A methionine on a helix of ferrous iron transport protein A, next to a glycine-rich loop, marked the site where an antibody Fv was modelled. All structures were predictions, and effects on binding were computed from their interfaces rather than measured.

Target sequence: MRLCEVEPGRSVRVKRITGGPVGRFMEMGLLPGTEVKVVKRAPLGDPIEVIVRGYRLSLRLEEAKYLEVE

Starting Fv: VH: QVQLVQSGAEVKKPGASVKVSCKASGYTFTKYFISWVRQAPGQGIEWMGWIYPKSDSPNYAQKVQGRVTMTTDRSTSTAYMDLRSLRSDDTAVYYCARTAFLSVSDSNKHLGIDVWGQGTTVTVSS VL: DVVMTQSPLSLPVTLGQPASISCRSSQSLVHSGGNSYVNWFQQRPGQSPRRLIYKTSNRASGVPDRFSGSGSGTDFTLKISRVEAEDVGFYYCMQYDMGPLTFGGGTKVEIK

Here is the predicted structure of the unmutated complex.
């Protein structure tokens, strides 16, 4: 399952980074093993707001698709 | 001091496999990615992929997808790269390299590749 | 994939003189905060690479202050303010902004 497919209100854990803006993912702390809570989607469905290590972050779906989660 | 010590040189025939080891010391093995790269004679450096030891989670470059397996043994702090179906153009020096990331307690962000192994020469010839 | 184009391929320099190596990316490597994720490495003859610069302009620990990095967007530069004999070897840029990680083709620095 990819992070872009997770419904709001769910908590998941990053399993693998499959590509994309890896430098930004590292800066945001989105590493394998990290817990991510999907808080909400914007009214048009993109971007998504997530909580990572206590911080709220905004991710576009085209970025979130590179994060495999479990 | 941070060190990555690789296994010794290998001579292989086309169609064989090679498994290179990379023993890490001097840091918390599970907190950093290990990248594998190679450098063919007289050529530049090619990234083959990386693995995150904490989750044993590999990601491979498209060019080697299907022929490579990257694994770790956390109990010995050792990373492995297994390359199968060897061809003469796989002749290269193979490096493991520590790739830095954010840690919970560390402000050393975005370091990229910061420590390299000594290299392992793999020669593929008939 | 992001292509990193290095120039020159060969750079003969006189001891004590400055040297400059260029690296250009095929797409912008711009981020919030203004720093690009570009490494520079030195590979002396017969040795493995060694990191000189991370995040475009930050000198790694133990690297002499004659080495400096700069750049933004698509254009990045490594400078050696006063070349010493020990600086002979190959120099590579690498971007770690996008997967896969990609390297420049290398620049051979030698004393003339």
């Amino acid at each position: 399952m990819r992070l872009c497919e997770v419904e709001p209100g769910r908590s998941v854990r990053v399993k693998r980074i499959t590509g994309g803006p890896v430098g930004r993912f590292m800066e945001m702390g989105l590493l394998p093993g990290t817990e991510v809570k999907v808080v909400k989607r914007a009214p048009l469905g993109d971007p998504i707001e997530v909580i990572v290590r206590g911080y709220r972050l905004s991710l576009r779906l085209e970025e979130a698709k590179y994060l495999e989660v479990e | 001091q941070v060190q990555l010590v690789q296994s010794g040189a290998e001579v292989k025939k086309p169609g064989a496999s090679v498994k290179v080891s990379c023993k890490a010391s001097g840091y918390t093995f599970t907190k950093y990615f290990i990248s594998w790269v190679r450098q063919a004679p007289g050529q530049g450096i090619e990234w083959m992929g990386w693995i995150y030891p904490k989750s044993d989670s590999p990601n491979y470059a498209q060019k080697v997808q299907g022929r490579v397996t990257m694994t770790t043994d956390r109990s010995t702090s050792t990373a492995y790269m297994d390359l199968r179906s060897l061809r003469s153009d796989d002749t290269a020096v193979y490096y493991c390299a520590r790739t830095a990331f954010l840690s919970v307690s560390d402000s050393n962000k975005h370091l990229g590749i910061d420590v390299w192994g000594q290299g392992t020469t793999v020669t593929v010839s008939s | 994939d992001v292509v990193m184009t290095q120039s020159p391929l060969s750079l003969p320099v006189t001891l004590g003189q400055p040297a400059s190596i260029s690296c250009r990316s095929s797409q912008s490597l711009v981020h919030s905060g203004g720093n690009s994720y570009v490494n520079w490495f030195q590979q002396r003859p017969g040795q493995s690479p060694r990191r000189l610069i991370y995040k475009t302009s930050n000198r790694a620990s133990g690297v002499p202050d004659r080495f400096s990095g700069s750049g933004s967007g698509t254009d990045f530069t490594l400078k050696i303010s006063r070349v010493e004999a020990e600086d002979v070897g190959f120099y590579y840029c690498m971007q770690y902004d996008m997967g896969p990680l990609t390297f420049g083709g290398g620049t051979k620095v030698e004393i003339k």

Residues were numbered sequentially along each chain, with H: for heavy, L: for light and no prefix for the target. Initially, the heavy chain covered that methionine, M26, and nearby P32, while the light chain's CDR3 followed G20 to G23. Each variant was made from and compared with the best design so far, the parent sequence.

H:Y52L and H:F101D replaced rings that lay against P32 and M26, respectively. The pair was predicted to impair binding severely, and no reliable complex emerged. Placing a carboxylate beside nonpolar M26 may have been costly, although the mutations were not separated.

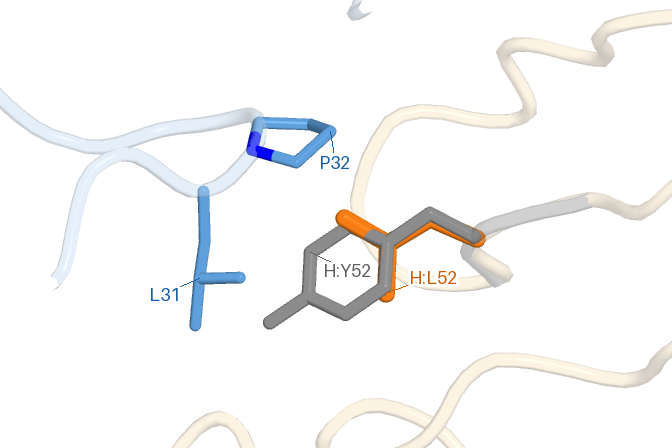
H:Y52L near L31 and P32, overlaid on the parent pose, with the old side chain gray, the new one orange and target residues blue. The close-ups each come from a single predicted structure, whose polar contacts are dashed; the text counts only contacts that most of the models share.

H:A100S, H:L102F and L:G99P changed an alanine without lasting contacts, a leucine touching M26 and E27, and a glycine hydrogen-bonded to G20, backbone to backbone. This variant was predicted to bind far more weakly and could not be placed with confidence. Proline, which lacks an amide hydrogen, may have disrupted the pairing with G20.

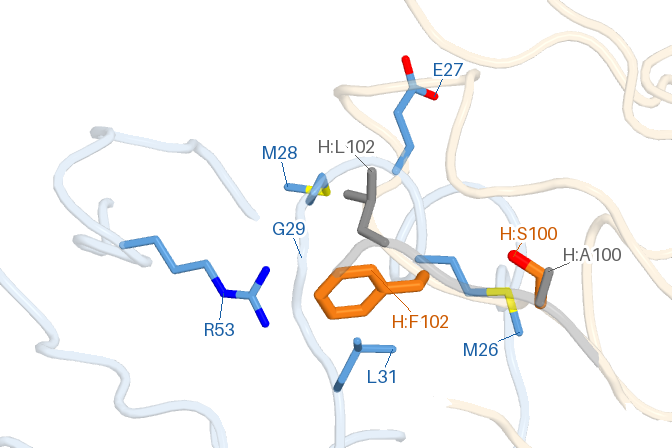
H:L102F and H:A100S overlaid on the parent pose, near M26, E27, L31 and R53.

H:F33Y added a hydroxyl to a ring contacting M26 and P32, and H:Y52F removed one from a ring on P32. Together they were expected to reduce affinity. With no dependable pose, the cause remained unclear, though an added hydroxyl could be hard to accommodate on this nonpolar patch.

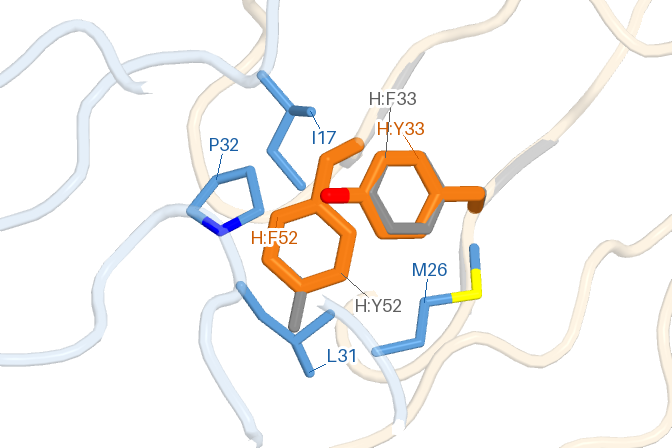
H:F33Y and H:Y52F overlaid on the parent pose, near I17, M26, L31 and P32.

H:S57V replaced a serine hydrogen-bonded to the K15 backbone, and H:L102P the leucine on M26 and E27. The combination was predicted to improve binding and became the parent sequence. H:V57 rested on R16, H:P102 kept only E27, and H:F101 reached G23, while H:N59 left T18 and H:H110 left E27. These exchanges did not clearly explain the gain; proline may have usefully stiffened the heavy chain's CDR3.

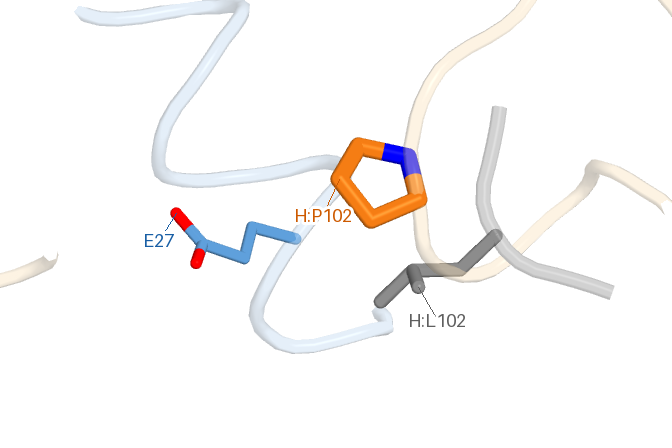
H:L102P beside E27, with the earlier binder overlaid on the variant's pose.

H:V57S reverted the valine on R16, L:M98F replaced a methionine on G20 and P21, and L:G99L added a side chain to the glycine paired with G20. Predicted to bind far more tightly, this variant was carried forward. H:S57 regained its K15 bond and touched P32, and H:P102 left E27. L:F98 lay on P21, L:H31 met G23 and R24, and L:L99 kept the G20 bond while contacting I17, G19 and V22. Leucine plausibly filled nonpolar space that glycine had left empty, though its contribution was not isolated.

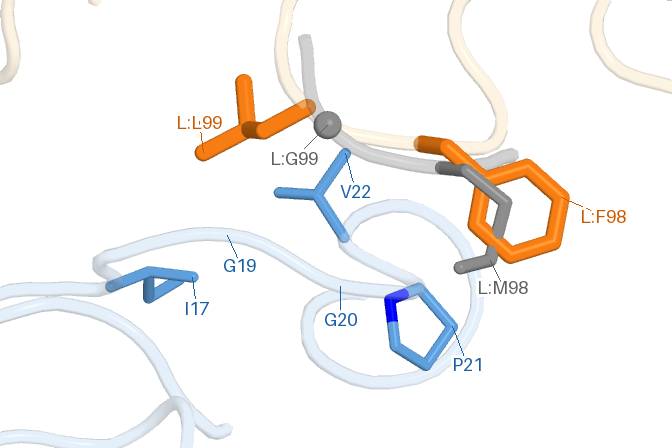
L:G99L and L:M98F with I17, G19, G20, P21 and V22.

H:S57W, H:F101W and L:L99V altered the serine at K15 and P32, the phenylalanine on M26, and the leucine against I17, G19 and V22. A large reduction in affinity was expected. H:W57 touched K15 without the hydrogen bond, H:W101 spread over V22, G23 and M26, and L:V99 fell short of I17. The wider ring apparently could not offset the losses, or was itself unfavorable.

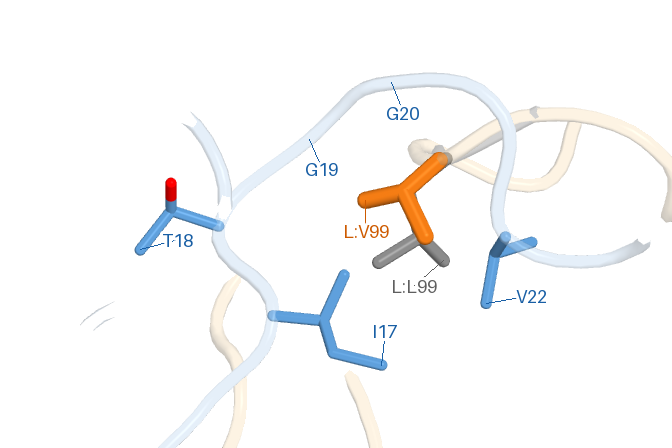
L:L99V with I17, T18, G19, G20 and V22.

H:S57N changed the serine at K15 and P32 again, while L:L99G removed the side chain contacting I17, G19 and V22. These mutations were predicted to impair binding greatly. The K15 and G20 hydrogen bonds survived, but the packing at both positions disappeared, as did that of L:H31. Hydrogen bonds alone therefore seemed insufficient.

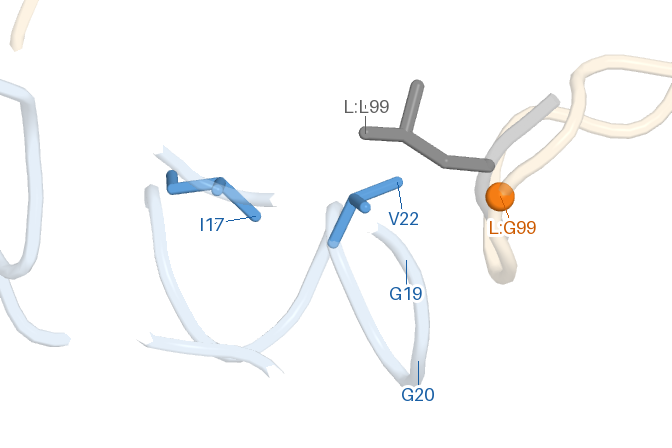
L:L99G with I17, G19, G20 and V22.

H:P102F replaced a proline by then lacking stable contacts, and L:L99I substituted an isomer for the leucine at I17, G19, G20 and V22. Much weaker binding was predicted. H:F102 only grazed M26, and L:I99 retained I17 and V22 but lost G19 and the G20 bond. Branching near the backbone may have suited this loop poorly, and removing proline may also have mattered.

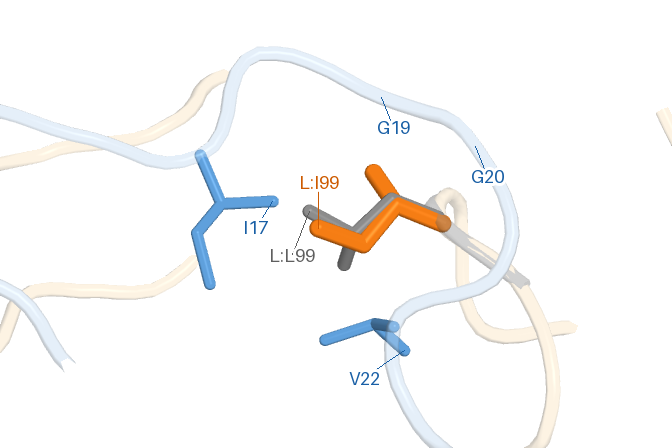
L:L99I with I17, G19, G20 and V22.

H:F33Y and H:Y52G changed the rings on M26 and P32, respectively, and L:D97E lengthened an aspartate whose backbone bonded to those of V22 and G23. The set was expected to reduce affinity sharply. L:E97 kept its bonds, but the Fv shifted: H:Y33 merely brushed P32, H:G52 made no lasting contact, and H:W50 left V22 and M26. The original aromatic cluster probably helped to position the heavy chain.

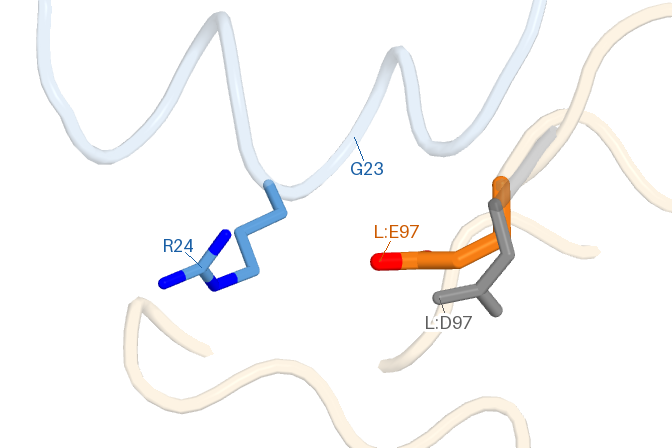
L:D97E beside G23 and R24.

H:P58T replaced a proline whose backbone bonded to R16, and L:F98W enlarged the ring on P21. This variant was predicted to bind more tightly and became the parent sequence. L:W98 covered G20 as well as P21, H:T58 lightly touched R16 and I17, and H:N59 gained a hydrogen bond to the T18 backbone. A broad indole may have suited the exposed glycine-proline surface, while threonine may have let its neighbor adjust.

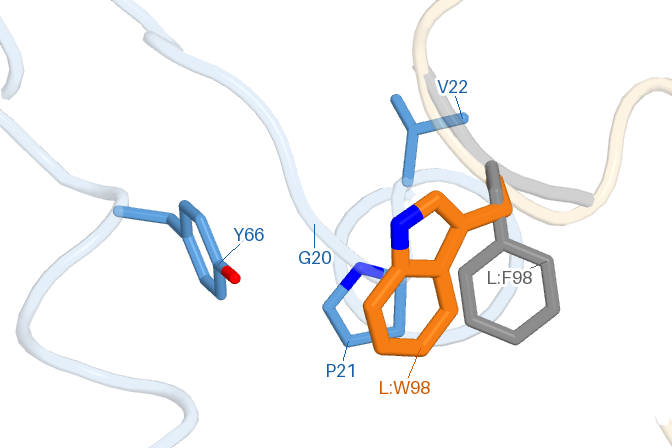
L:F98W with G20, P21, V22 and Y66.

H:S57M replaced the serine at K15 and P32, and L:Y37T a tyrosine that lay on G23 and E27 and hydrogen-bonded to the latter. The mutations were predicted to impair binding. H:M57 contacted R16 and P32 without bonding to K15, L:T37 no longer reached the target, and H:W50 lost M26. The new packing seemingly did not repay the lost interactions.

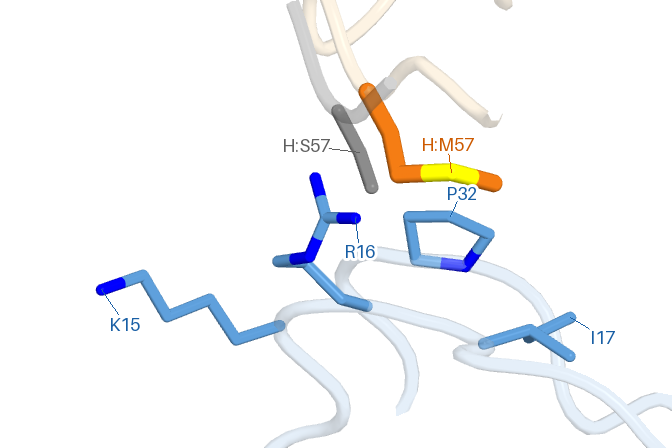
H:S57M with K15, R16, I17 and P32.

H:F33L removed a ring contacting M26, L31 and P32, H:F101G removed another on M26, and L:L99F enlarged the leucine on I17, G19 and V22. Affinity was expected to fall steeply. The pose moved, neither mutated heavy-chain residue reached M26, and L:F99 kept only G19 and the G20 bond. Stripping aromatic cover from M26 was a likely contributor.

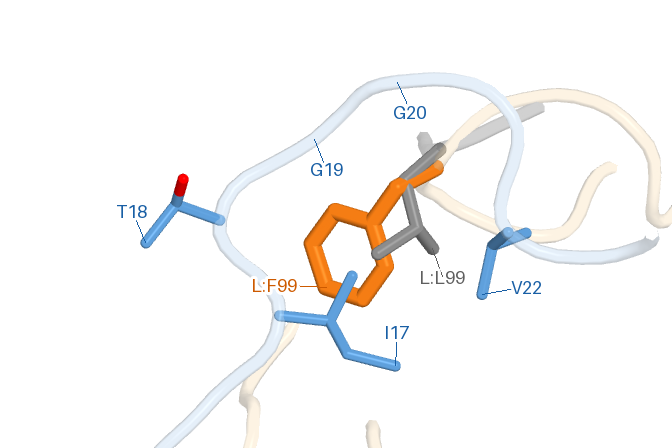
L:L99F with I17, T18, G19, G20 and V22.

H:T58P reverted the threonine skimming R16 and I17, while L:L99F again replaced the leucine on I17, G19 and V22. The variant was predicted to bind more weakly. L:F99 exchanged I17 for T18, H:P58 just brushed R16, and H:N59 lost its T18 bond. The flat ring perhaps fitted beside I17 less well than leucine, and proline may have constrained H:N59.

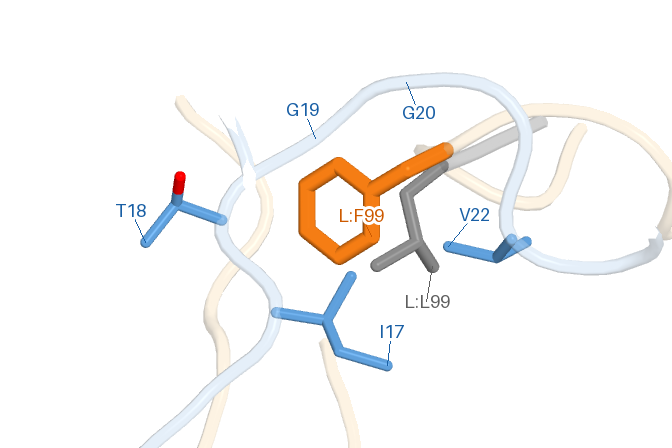
L:L99F against the I17 to G20 segment and V22.

H:S103R and L:Y96Q changed peripheral residues, the serine grazing L31 and R53 and the tyrosine grazing V22 and G23. Predicted binding was essentially unchanged, and the parent sequence was retained. H:R103 bonded to the E27 backbone and lay on G29, whereas L:Q96 stayed marginal. Losses elsewhere, at T18, M26 and L31, may have cancelled the gains.

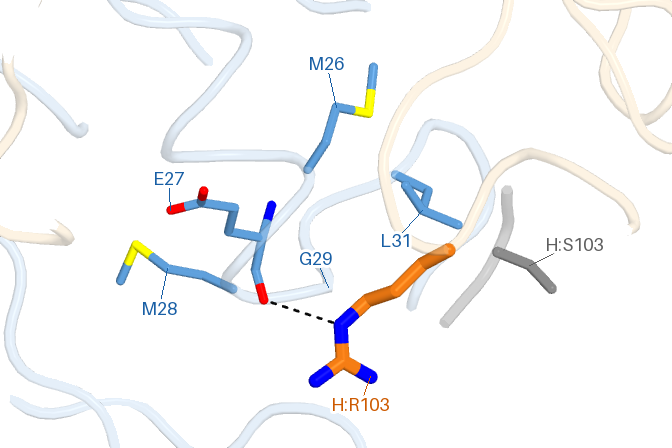
H:S103R with M26, E27, M28, G29 and L31.

H:S57T added a methyl group to the serine at K15 and P32, and L:D97S shortened the aspartate paired with V22 and G23. They were predicted to impair binding strongly. H:T57 lay on R16 instead, and L:S97 kept only the V22 bond. Lost hydrogen bonds to the target backbone were a plausible cause.

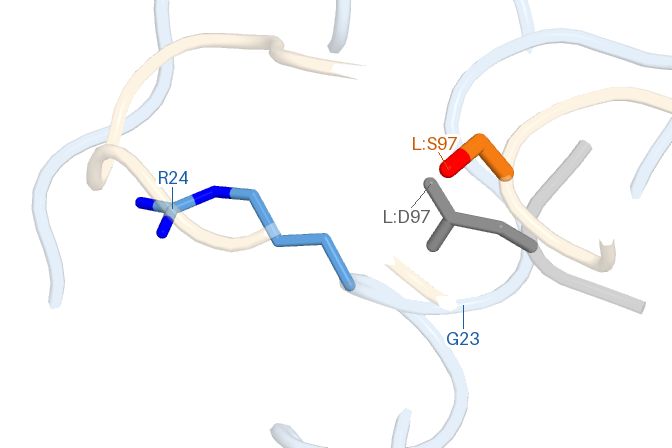
L:D97S beside G23 and R24.

L:D97T replaced the same aspartate at V22 and G23, and L:L99S put a small polar residue in place of the leucine on I17, G19 and V22. Far weaker binding was predicted. Both positions kept their backbone bonds, but L:S99 missed I17, and H:N59 lost its bonds to I17 and T18. This suggested a loosened hold around I17.

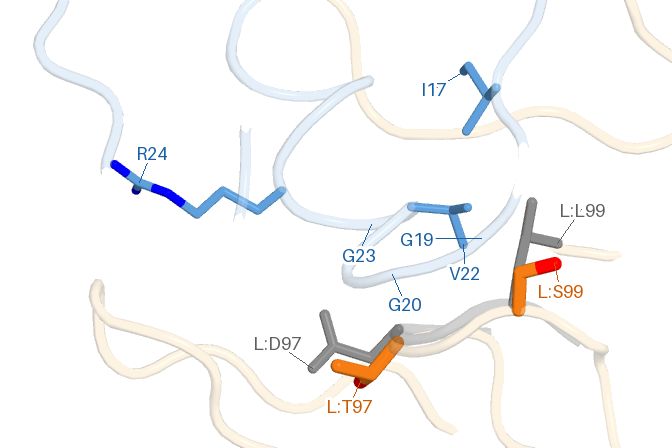
L:L99S and L:D97T with I17, G19, G20, V22, G23 and R24.

H:S105N, L:Y37N and L:D97G changed a serine bonded to the E27 backbone, the tyrosine on G23 and E27, and the aspartate paired with V22 and G23. Little change in affinity was expected, and the mutations were not kept. Neither asparagine engaged E27, but L:K55 formed a salt bridge with it, possibly compensating. L:G97 preserved the backbone bonds, suggesting that the aspartate side chain was dispensable in this setting.

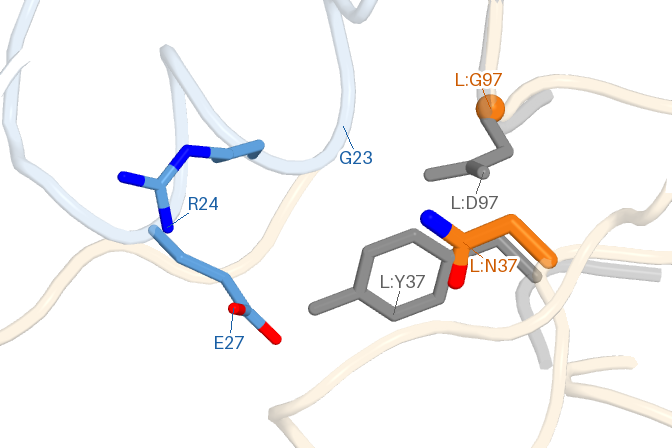
L:D97G and L:Y37N with G23, R24 and E27.

The best design carried H:P58T, H:L102P, L:M98W and L:G99L and was predicted to bind far more tightly than the starting Fv, with a confidently modelled interface.

Final Fv: VH: QVQLVQSGAEVKKPGASVKVSCKASGYTFTKYFISWVRQAPGQGIEWMGWIYPKSDSTNYAQKVQGRVTMTTDRSTSTAYMDLRSLRSDDTAVYYCARTAFPSVSDSNKHLGIDVWGQGTTVTVSS VL: DVVMTQSPLSLPVTLGQPASISCRSSQSLVHSGGNSYVNWFQQRPGQSPRRLIYKTSNRASGVPDRFSGSGSGTDFTLKISRVEAEDVGFYYCMQYDWLPLTFGGGTKVEIK

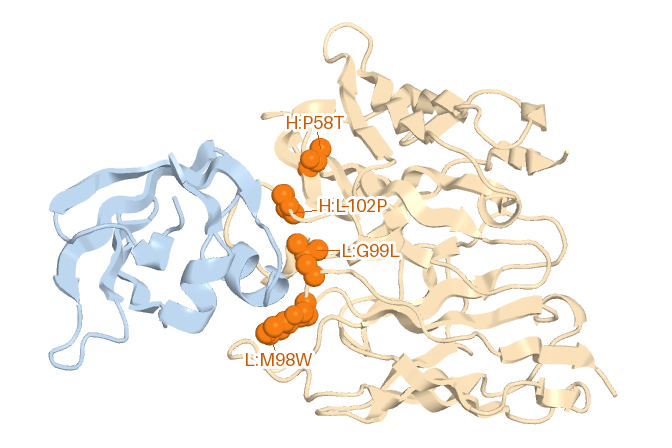
The final complex, with the target pale blue, the binder pale orange and side chains differing from the start as orange spheres.

Overall, the predictions favored a binder that paired with the backbone of the glycine-rich loop and covered the nonpolar surface around it. In the light chain, this meant leucine at L:99 reaching I17 and V22, a broad aromatic at L:98 over G20 and P21, and backbone bonds from L:97 and L:99. E27 was suited by a polar partner such as L:Y37. In the heavy chain, it meant aromatics at H:33, H:50, H:52 and H:101 around M26 and P32, small polar H:S57 and H:N59 along the backbone from K15 to T18, and possibly threonine at H:58 and proline at H:102.

The predictions disfavored removing those heavy-chain rings, enlarging H:S57 once L:L99 was present, and replacing that leucine with smaller, β-branched or aromatic residues. Because every variant combined mutations, each single-position preference remained an inference.